# Editing a minibinder against 6-carboxy-5,6,7,8-tetrahydropterin synthase

The target is 6-carboxy-5,6,7,8-tetrahydropterin synthase from Planctomycetota.

Target sequence: MFTITVQSTFSAAHALSIAGQKETLHGHDFVTTVEIQGDRLDQDGLVCDFHTAKAALEAILDEFNNSNLNEIGPFNQPAGGINPTAENIAKYIYSEMHSRLDAALEPHAKVTAVSVTESPGCATTYRP

Starting binder, the first reference: MSKRRIILRAFAEANTPEKEREGIREFEELLKTATPEERKEIKRQLRKFKKLVKRLERKRRRAQ

Predicted complex (target, then binder):
């Protein structure tokens, strides 16, 4: 079993609603790491090409970069909009990476985790 | 480059109408050389790719 990782950063602001109180809008440089695992290598000896995996990640993060997350989907939905926590960000990025990559990776490899670091020492990992 | 890697690249690089059209053309080229077994899988992947393209088009329209 081989694991590859790709990482990229986006800068965004968010204001969380906690216990019915909305906090002041503030920003982070979010570091995002994606794990892809496979038990077989392709003819070039790869689980997934790093440039391809990173391009998929960067295409997703470009939606968030230099933005207020509260104003963009999926966090801007009207009734009961999704709170833009690191947990929900990680889960969303996983869903997008899965949608782009897993159909072509399966059955030999798949996206297995997304980690979002909100600040040094403060990270959330989503594993479906 | 294997057919699997070409398909993966098409999904990964879809971000603009130009790249999305290029992806469709790459699927068409793959079908020209596909074995009967490969053809079924490539068509399945192409349907998924077209769904991705429609979702990306909707996102771009909402952003305008």
């Amino acid at each position: 079993m081989f694991t590859i990782t790709v990482q990229s950063t986006f800068s965004a602001a968010h204001a969380l609603s906690i216990a019915g109180q909305k906090e002041t809008l503030h920003g982070h440089d979010f570091v995002t790491t994606v794990e892809i695992q496979g038990d077989r290598l392709d003819q070039d000896g790869l689980v997934c090409d790093f440039h391809t995996a990173k391009a998929a990640l960067e295409a997703i993060l470009d939606e968030f970069n230099n933005s207020n997350l509260n104003e963009i989907g999926p966090f801007n939905q009207p009734a009961g909009g999704i709170n833009p926590t690191a947990e929900n960000i990680a889960k969303y990025i996983y869903s997008e990476m899965h949608s782009r990559l897993d159909a072509a990776l399966e059955p030999h490899a798949k996206v297995t985790a997304v980690s979002v670091t909100e600040s040094p020492g403060c990270a959330t990992t989503y594993r479906p | 480059m294997s057919k699997r890697r070409i398909i993966l690249r098409a999904f990964a690089e879809a971000n603009t109408p130009e790249k999305e059209r290029e992806g469709i053309r790459e699927f068409e080229e793959l079908l020209k050389t596909a074995t009967p077994e490969e053809r079924k899988e490539i068509k399945r992947q192409l349907r998924k790719f077209k769904k991705l393209v429609k979702r990306l088009e909707r996102k771009r329209r909402r952003a305008q």

All structures and outcomes here are computed from models of the binding interface, not measured.

## Design 1: A14R

A14R ranks worse than the reference. Ala14, in a binder loop, hydrogen-bonds through its backbone to target Arg100. The variant has no reliable placement, so the cause is uncertain, but a second positive charge near Arg100 may be repelled.

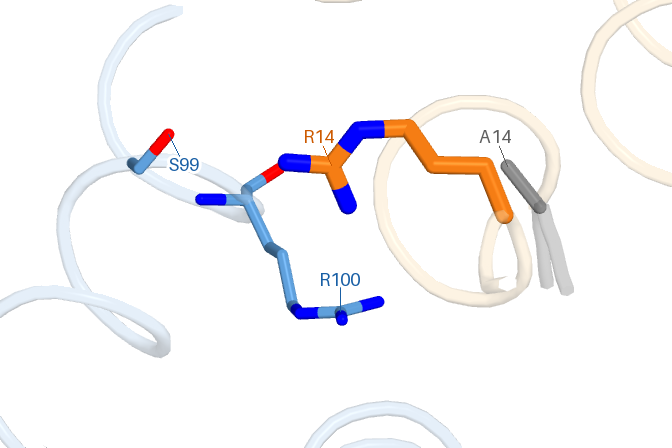
A14R beside target Ser99 and Arg100, with the old side chain gray, the new one orange and target residues blue. In every panel, a dashed line is a polar contact in that particular model; the text follows the consensus of the predictions, so the two can differ.

## Design 2: F11T and N15M

Predicted binding is weaker with F11T and N15M. In the reference, Phe11 on the binder's first helix lies against target Arg100, while loop residue Asn15 grazes target Ala59. The variant cannot be placed with confidence. Losing the ring is a plausible cause, though the edits are not separated.

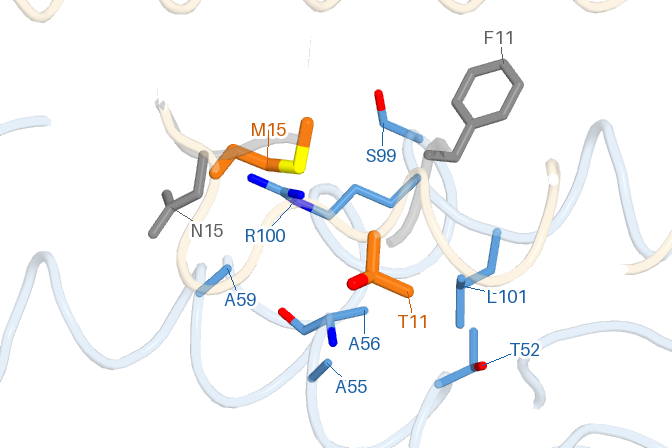
F11T and N15M overlaid on the reference pose, near target Ala59 and Arg100.

## Design 3: L56Q

L56Q ranks about the same and is not carried forward. Leu56, on the binder's third helix, only brushes target Arg100, and glutamine brushes both Arg100 and Glu96. Such a peripheral position seems to accept a hydrophobic or a polar side chain.

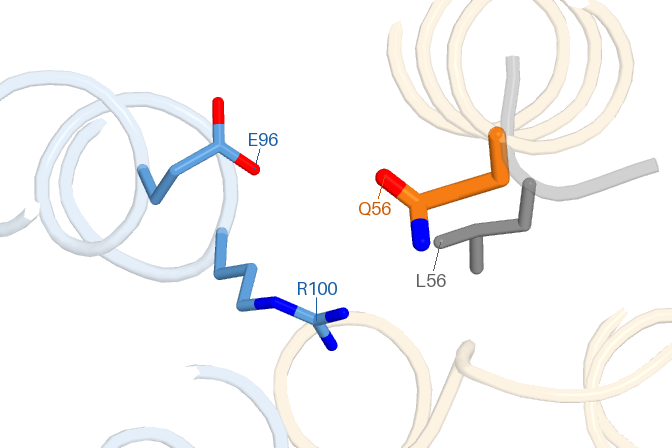
L56Q with target Glu96 and Arg100.

## Design 4: I7F, L8T and K48H

Together, I7F, L8T and K48H rank worse. On the first helix, binder Leu8 sits among target Thr52, Leu101, Ala104 and Leu105, and binder Ile7 just reaches Ala104. On the third, binder Lys48 rests against target Ala103. The variant's position is unresolved, but small, polar threonine may suit the mostly hydrophobic patch poorly.

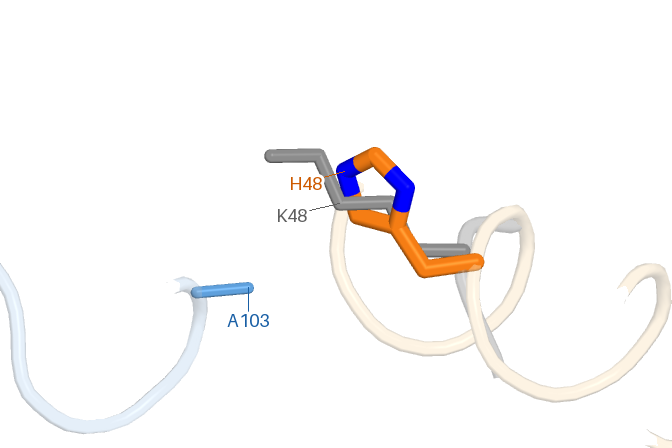
K48H overlaid on the reference pose, beside target Ala103.

## Design 5: E38Q, K48A and L52F

The combination of E38Q, K48A and L52F ranks better and becomes the reference. All three lie on the binder's third helix. Where Leu52 only skims target Ser99 and Arg100, Phe52 packs against both. Ala48 retains little of the lysine's contact with target Ala103, and position 38 makes no lasting contact either way. A flat ring suits the side of an arginine, so Phe52 is a likely contributor, although it is not tested alone.

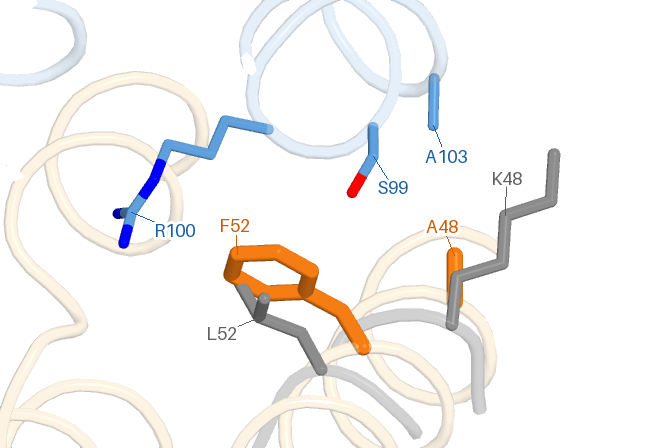
L52F and K48A with target Ser99, Arg100 and Ala103.

## Design 6: F52Y and R55M

F52Y with R55M makes predicted binding much weaker. In the reference, binder Phe52 covers target Ser99 and Arg100, and binder Arg55, a turn along the helix, hydrogen-bonds to Ser99. Methionine cannot donate that bond, and tyrosine adds a hydroxyl that needs room and a partner. Without a dependable model of the complex, either remains a possible cause.

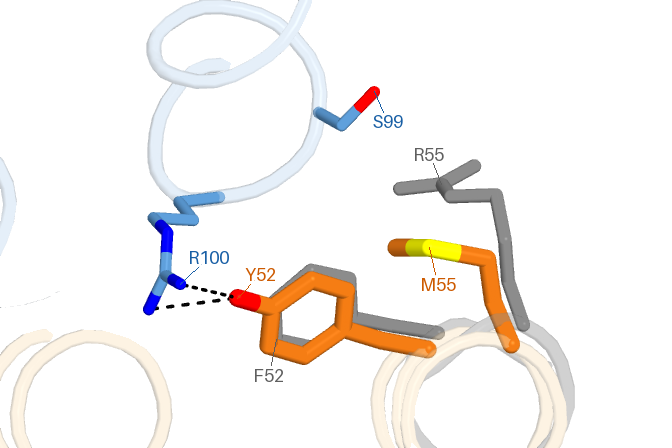
F52Y and R55M near target Ser99 and Arg100.

## Design 7: R5Y

The R5Y design ranks worse. Arg5, early in the binder's first helix, forms salt bridges with target loop residues Asp44 and Asp49. The variant has no clear docking position, probably because neutral tyrosine cannot replace the charge pairing.

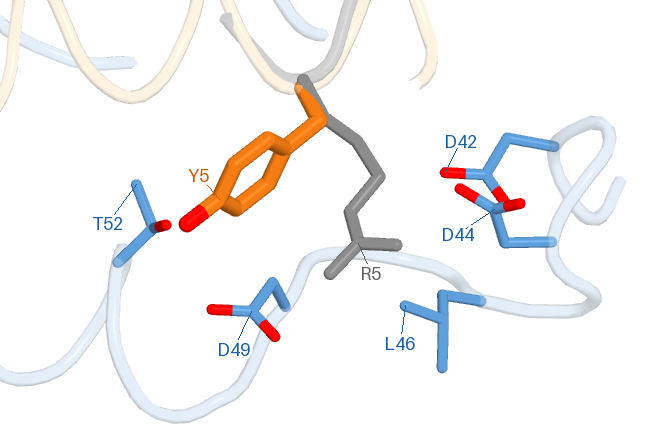
R5Y with target Asp42, Asp44 and Asp49.

## Design 8: L8K and R55L

L8K and R55L rank far worse. The edits remove binder Leu8, which lies against target Ala104 and Leu105, and binder Arg55, which bonds to target Ser99. No reliable arrangement emerges. A charge in the hydrophobic patch and the loss of a polar partner for the serine could both contribute.

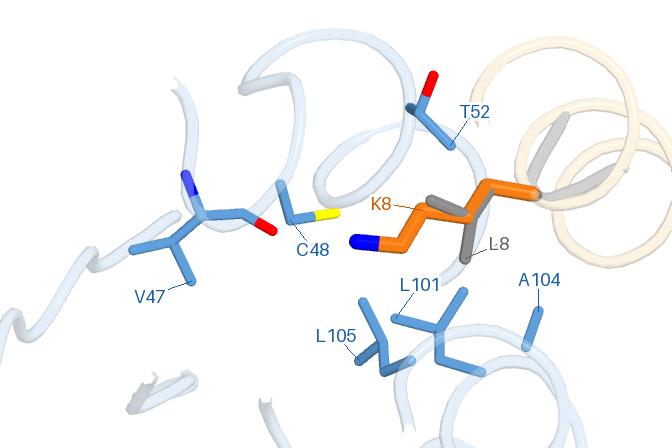
L8K overlaid on the reference pose, among target Leu101, Ala104 and Leu105.

## Design 9: L8M

Predicted binding is essentially unchanged by L8M, so the reference keeps leucine. Methionine holds the contacts with target Ala104 and Leu105 and also reaches Thr52 and Leu101. Meanwhile, binder Arg4 loses its packing against Leu105, and binder Gln45 loses its hydrogen bond to the backbone of target Ala103. The gains and losses may cancel.

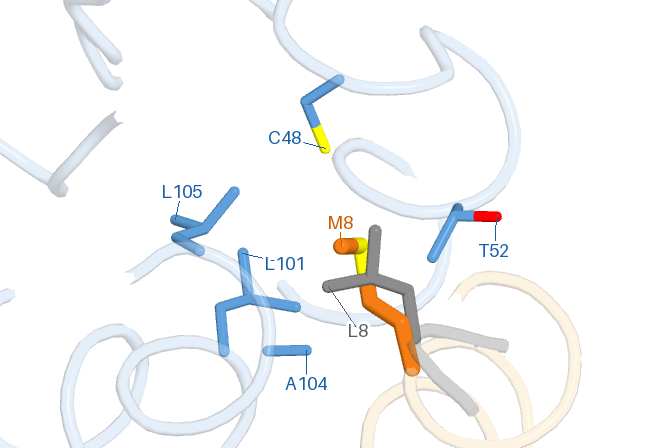
L8M among target Thr52, Leu101, Ala104 and Leu105.

## Design 10: K3L and Q45N

With K3L and Q45N, predicted binding is stronger, and both edits enter the reference. Binder position 3, on the first helix, has no steady target contact before or after. On the third helix, Gln45 bonds to the backbone of target Ala103 and rests against Ala104, whereas the shorter Asn45 hardly reaches them. Binder Arg4 also loses a hydrogen bond to the backbone of target Leu105. These contacts do not explain the gain.

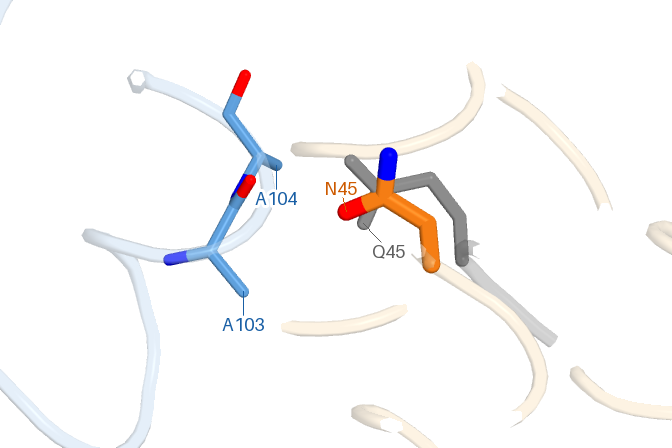
Q45N beside target Ala103 and Ala104.

## Design 11: R9Y, F11V and F52Q

R9Y, F11V and F52Q rank worse as a set. Binder position 9 stays marginal, near target Thr52. Phe11 packs against target Arg100 and Ala104, and Phe52 against Ser99 and Arg100, but their replacements make only glancing contacts. Binder Ala12 loses its backbone bond to Arg100 too. The looser hold on this arginine probably outweighs the packing that binder Asn45 gains with target Ala103 and Ala104.

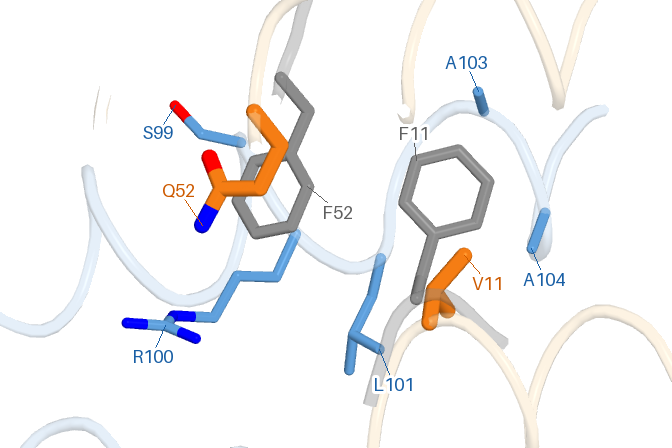
F11V and F52Q around target Ser99, Arg100 and Leu101.

## Design 12: F11W and K59E

Predicted binding is far weaker after F11W and K59E. Lys59, late in the binder's third helix, forms salt bridges with target Glu63 and Glu96 and a hydrogen bond with Tyr92. Glutamate there would face like charges, while tryptophan may crowd the space beside target Arg100. Both are inferences, as the variant's placement is uncertain.

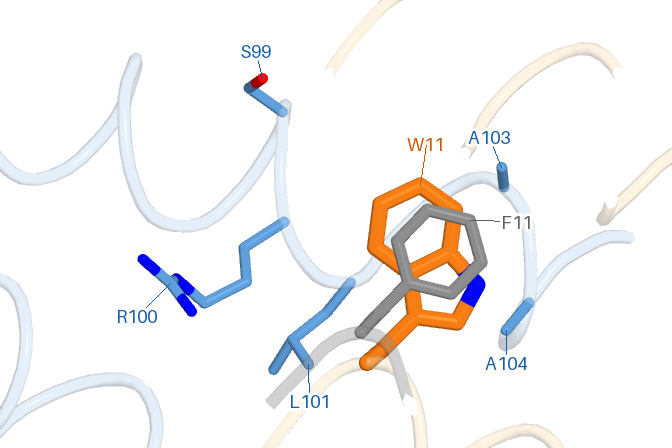
F11W overlaid on the reference pose, near target Arg100 and Ala104.

## Design 13: F11Y

On its own, F11Y ranks worse. Tyrosine keeps the backbone bond and packing with target Arg100 but no longer lies against Ala104. Salt bridges also disappear between binder Arg5 and target Asp49, and between binder Arg55 and target Glu96. The added hydroxyl may shift the binder enough to disturb distant contacts.

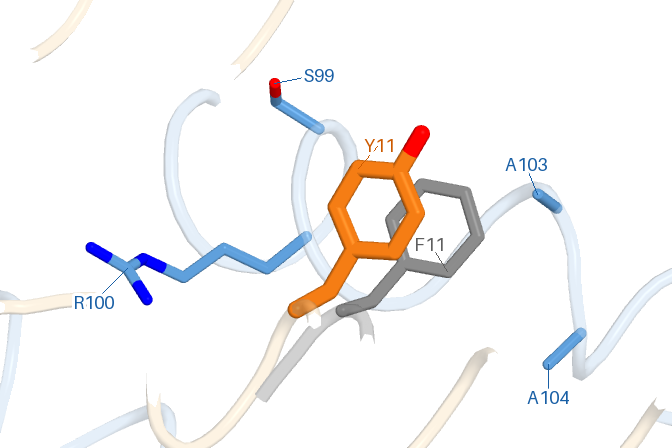
F11Y with target Arg100 and Ala104.

## Design 14: L8V, A12E and K59Y

The design carrying L8V, A12E and K59Y ranks far worse. Binder Ala12 fits against target Thr52 and Ala56, where glutamate may lack room. Valine has less reach into the hydrophobic patch, and tyrosine cannot form the salt bridges to target Glu63 and Glu96. The complex is too uncertain to show which change matters most.

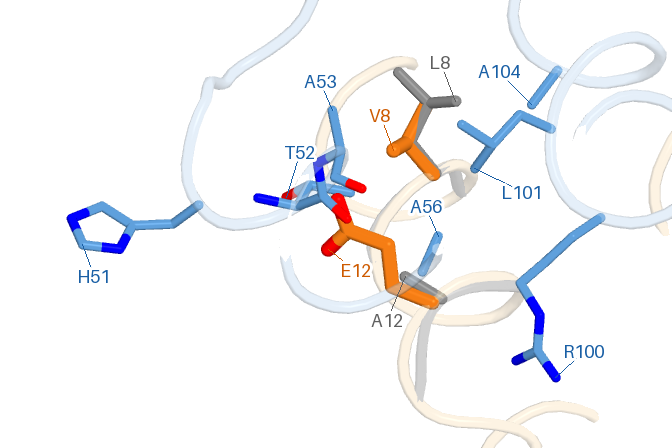
A12E and L8V overlaid on the reference pose, near target Thr52, Ala56 and Leu101.

## Design 15: L8V, R39K and F52M

L8V, R39K and F52M weaken predicted binding. Binder Val8 still meets target Ala104 and Leu105 but loses Leu101, and binder Met52 keeps target Arg100 but loses Ser99. Position 39, on the third helix, has no stable contact in either form. Thinner packing is the likely cause, despite a new contact between binder Arg4 and target His108.

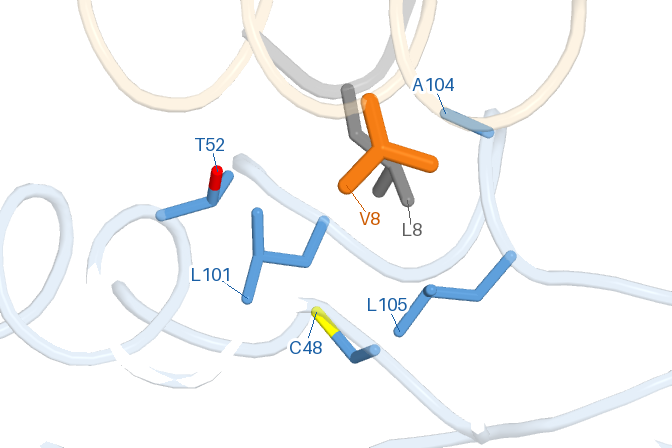
L8V among target Leu101, Ala104 and Leu105.

## Design 16: F11G, N15D and K59D

F11G, N15D and K59D leave the design ranking far worse. In the reference, binder Phe11 and Asn15 both engage target Arg100, the latter by a hydrogen bond. Glycine removes the ring and may loosen the helix, while binder Asp59 would bring negative charge to target Glu63 and Glu96. No trustworthy pose is available to confirm either explanation.

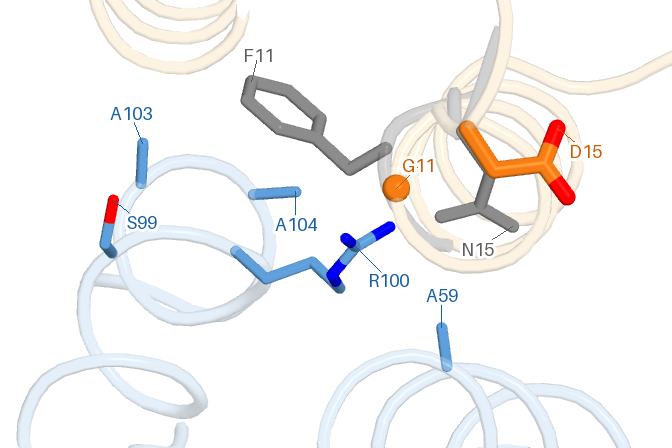
F11G and N15D overlaid on the reference pose, near target Ala59 and Arg100.

## Design 17: N45Q and A48K

N45Q and A48K, which restore starting residues, rank worse. Binder Gln45 regains its bond to the backbone of target Ala103, and Lys48, like the alanine, only grazes that residue. Binder Phe11, however, loses its packing against target Ala104. Longer side chains here may disturb the fit, so an added hydrogen bond need not help.

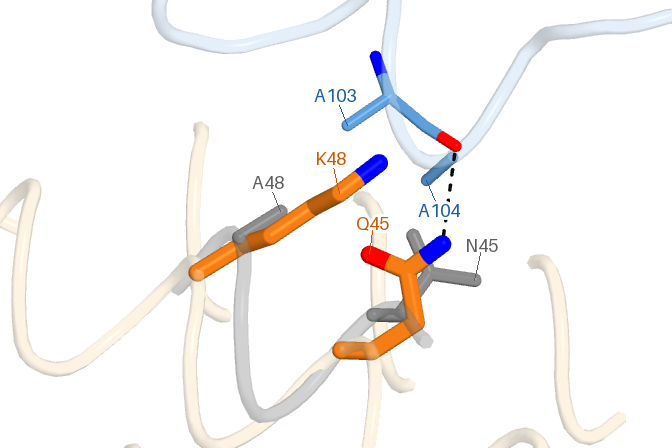
N45Q and A48K beside target Ala103 and Ala104.

## Design 18: R55H

Predicted binding is much stronger with R55H, which joins the reference. The salt bridge from binder Arg55 to target Glu96 becomes a hydrogen bond from His55, and binder Lys59 now also packs against Glu96. The compact histidine may keep a polar link while letting the lysine settle closer, though the contact changes are modest for so large a gain.

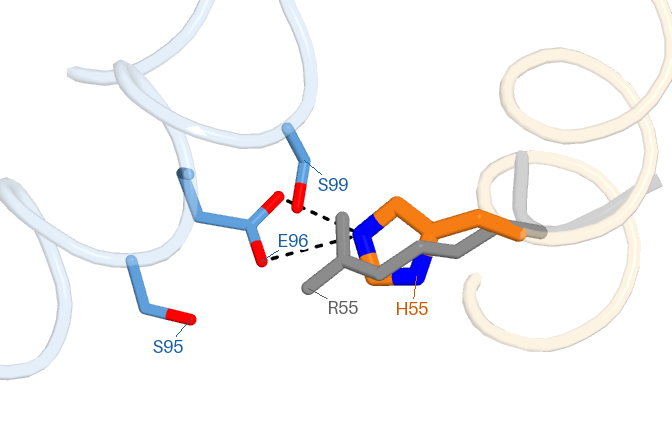
R55H with target Ser95, Glu96 and Ser99.

## The resulting binder

Best design overall: MSLRRIILRAFAEANTPEKEREGIREFEELLKTATPEQRKEIKRNLRAFKKFVKHLERKRRRAQ

It carries K3L, E38Q, Q45N, K48A, L52F and R55H, ranks far better than the start, and has a confidently predicted interface.

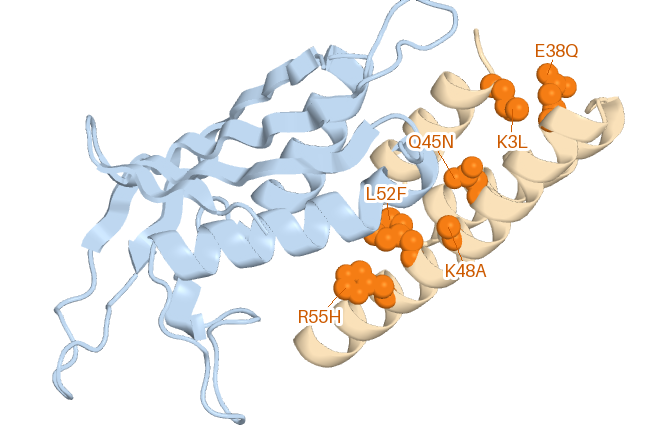
The final complex, with the target pale blue, the binder pale orange and side chains that differ from the start as orange spheres.

## What this target wants

The predictions favor a binder that surrounds target Arg100, with phenylalanines at positions 11 and 52 and backbone hydrogen bonds from residues 11, 12 and 14. Nearby, they favor leucine or methionine at binder position 8 against target Ala104 and Leu105, while small Ala12 fits against target Thr52 and Ala56.

Positive side chains flank this core. Binder Arg4 pairs with target Asp42, Arg5 with Asp44 and Asp49, and Lys59 with Glu63 and Glu96. Histidine at binder position 55 is the only gain traced to a single edit. The shorter Asn45 and Ala48 are favored as a pair, and in the final model binder Arg44 and Asn45 bond to the target backbone at Ala103 and Ala104, respectively.

The predictions disfavor tyrosine at binder positions 5 and 11 and arginine at 14. On the less direct evidence of combined edits, they also argue against short or charged residues at 8, glutamate at 12, acidic residues at 59, hydrophobic residues at 55, and other replacements for either phenylalanine.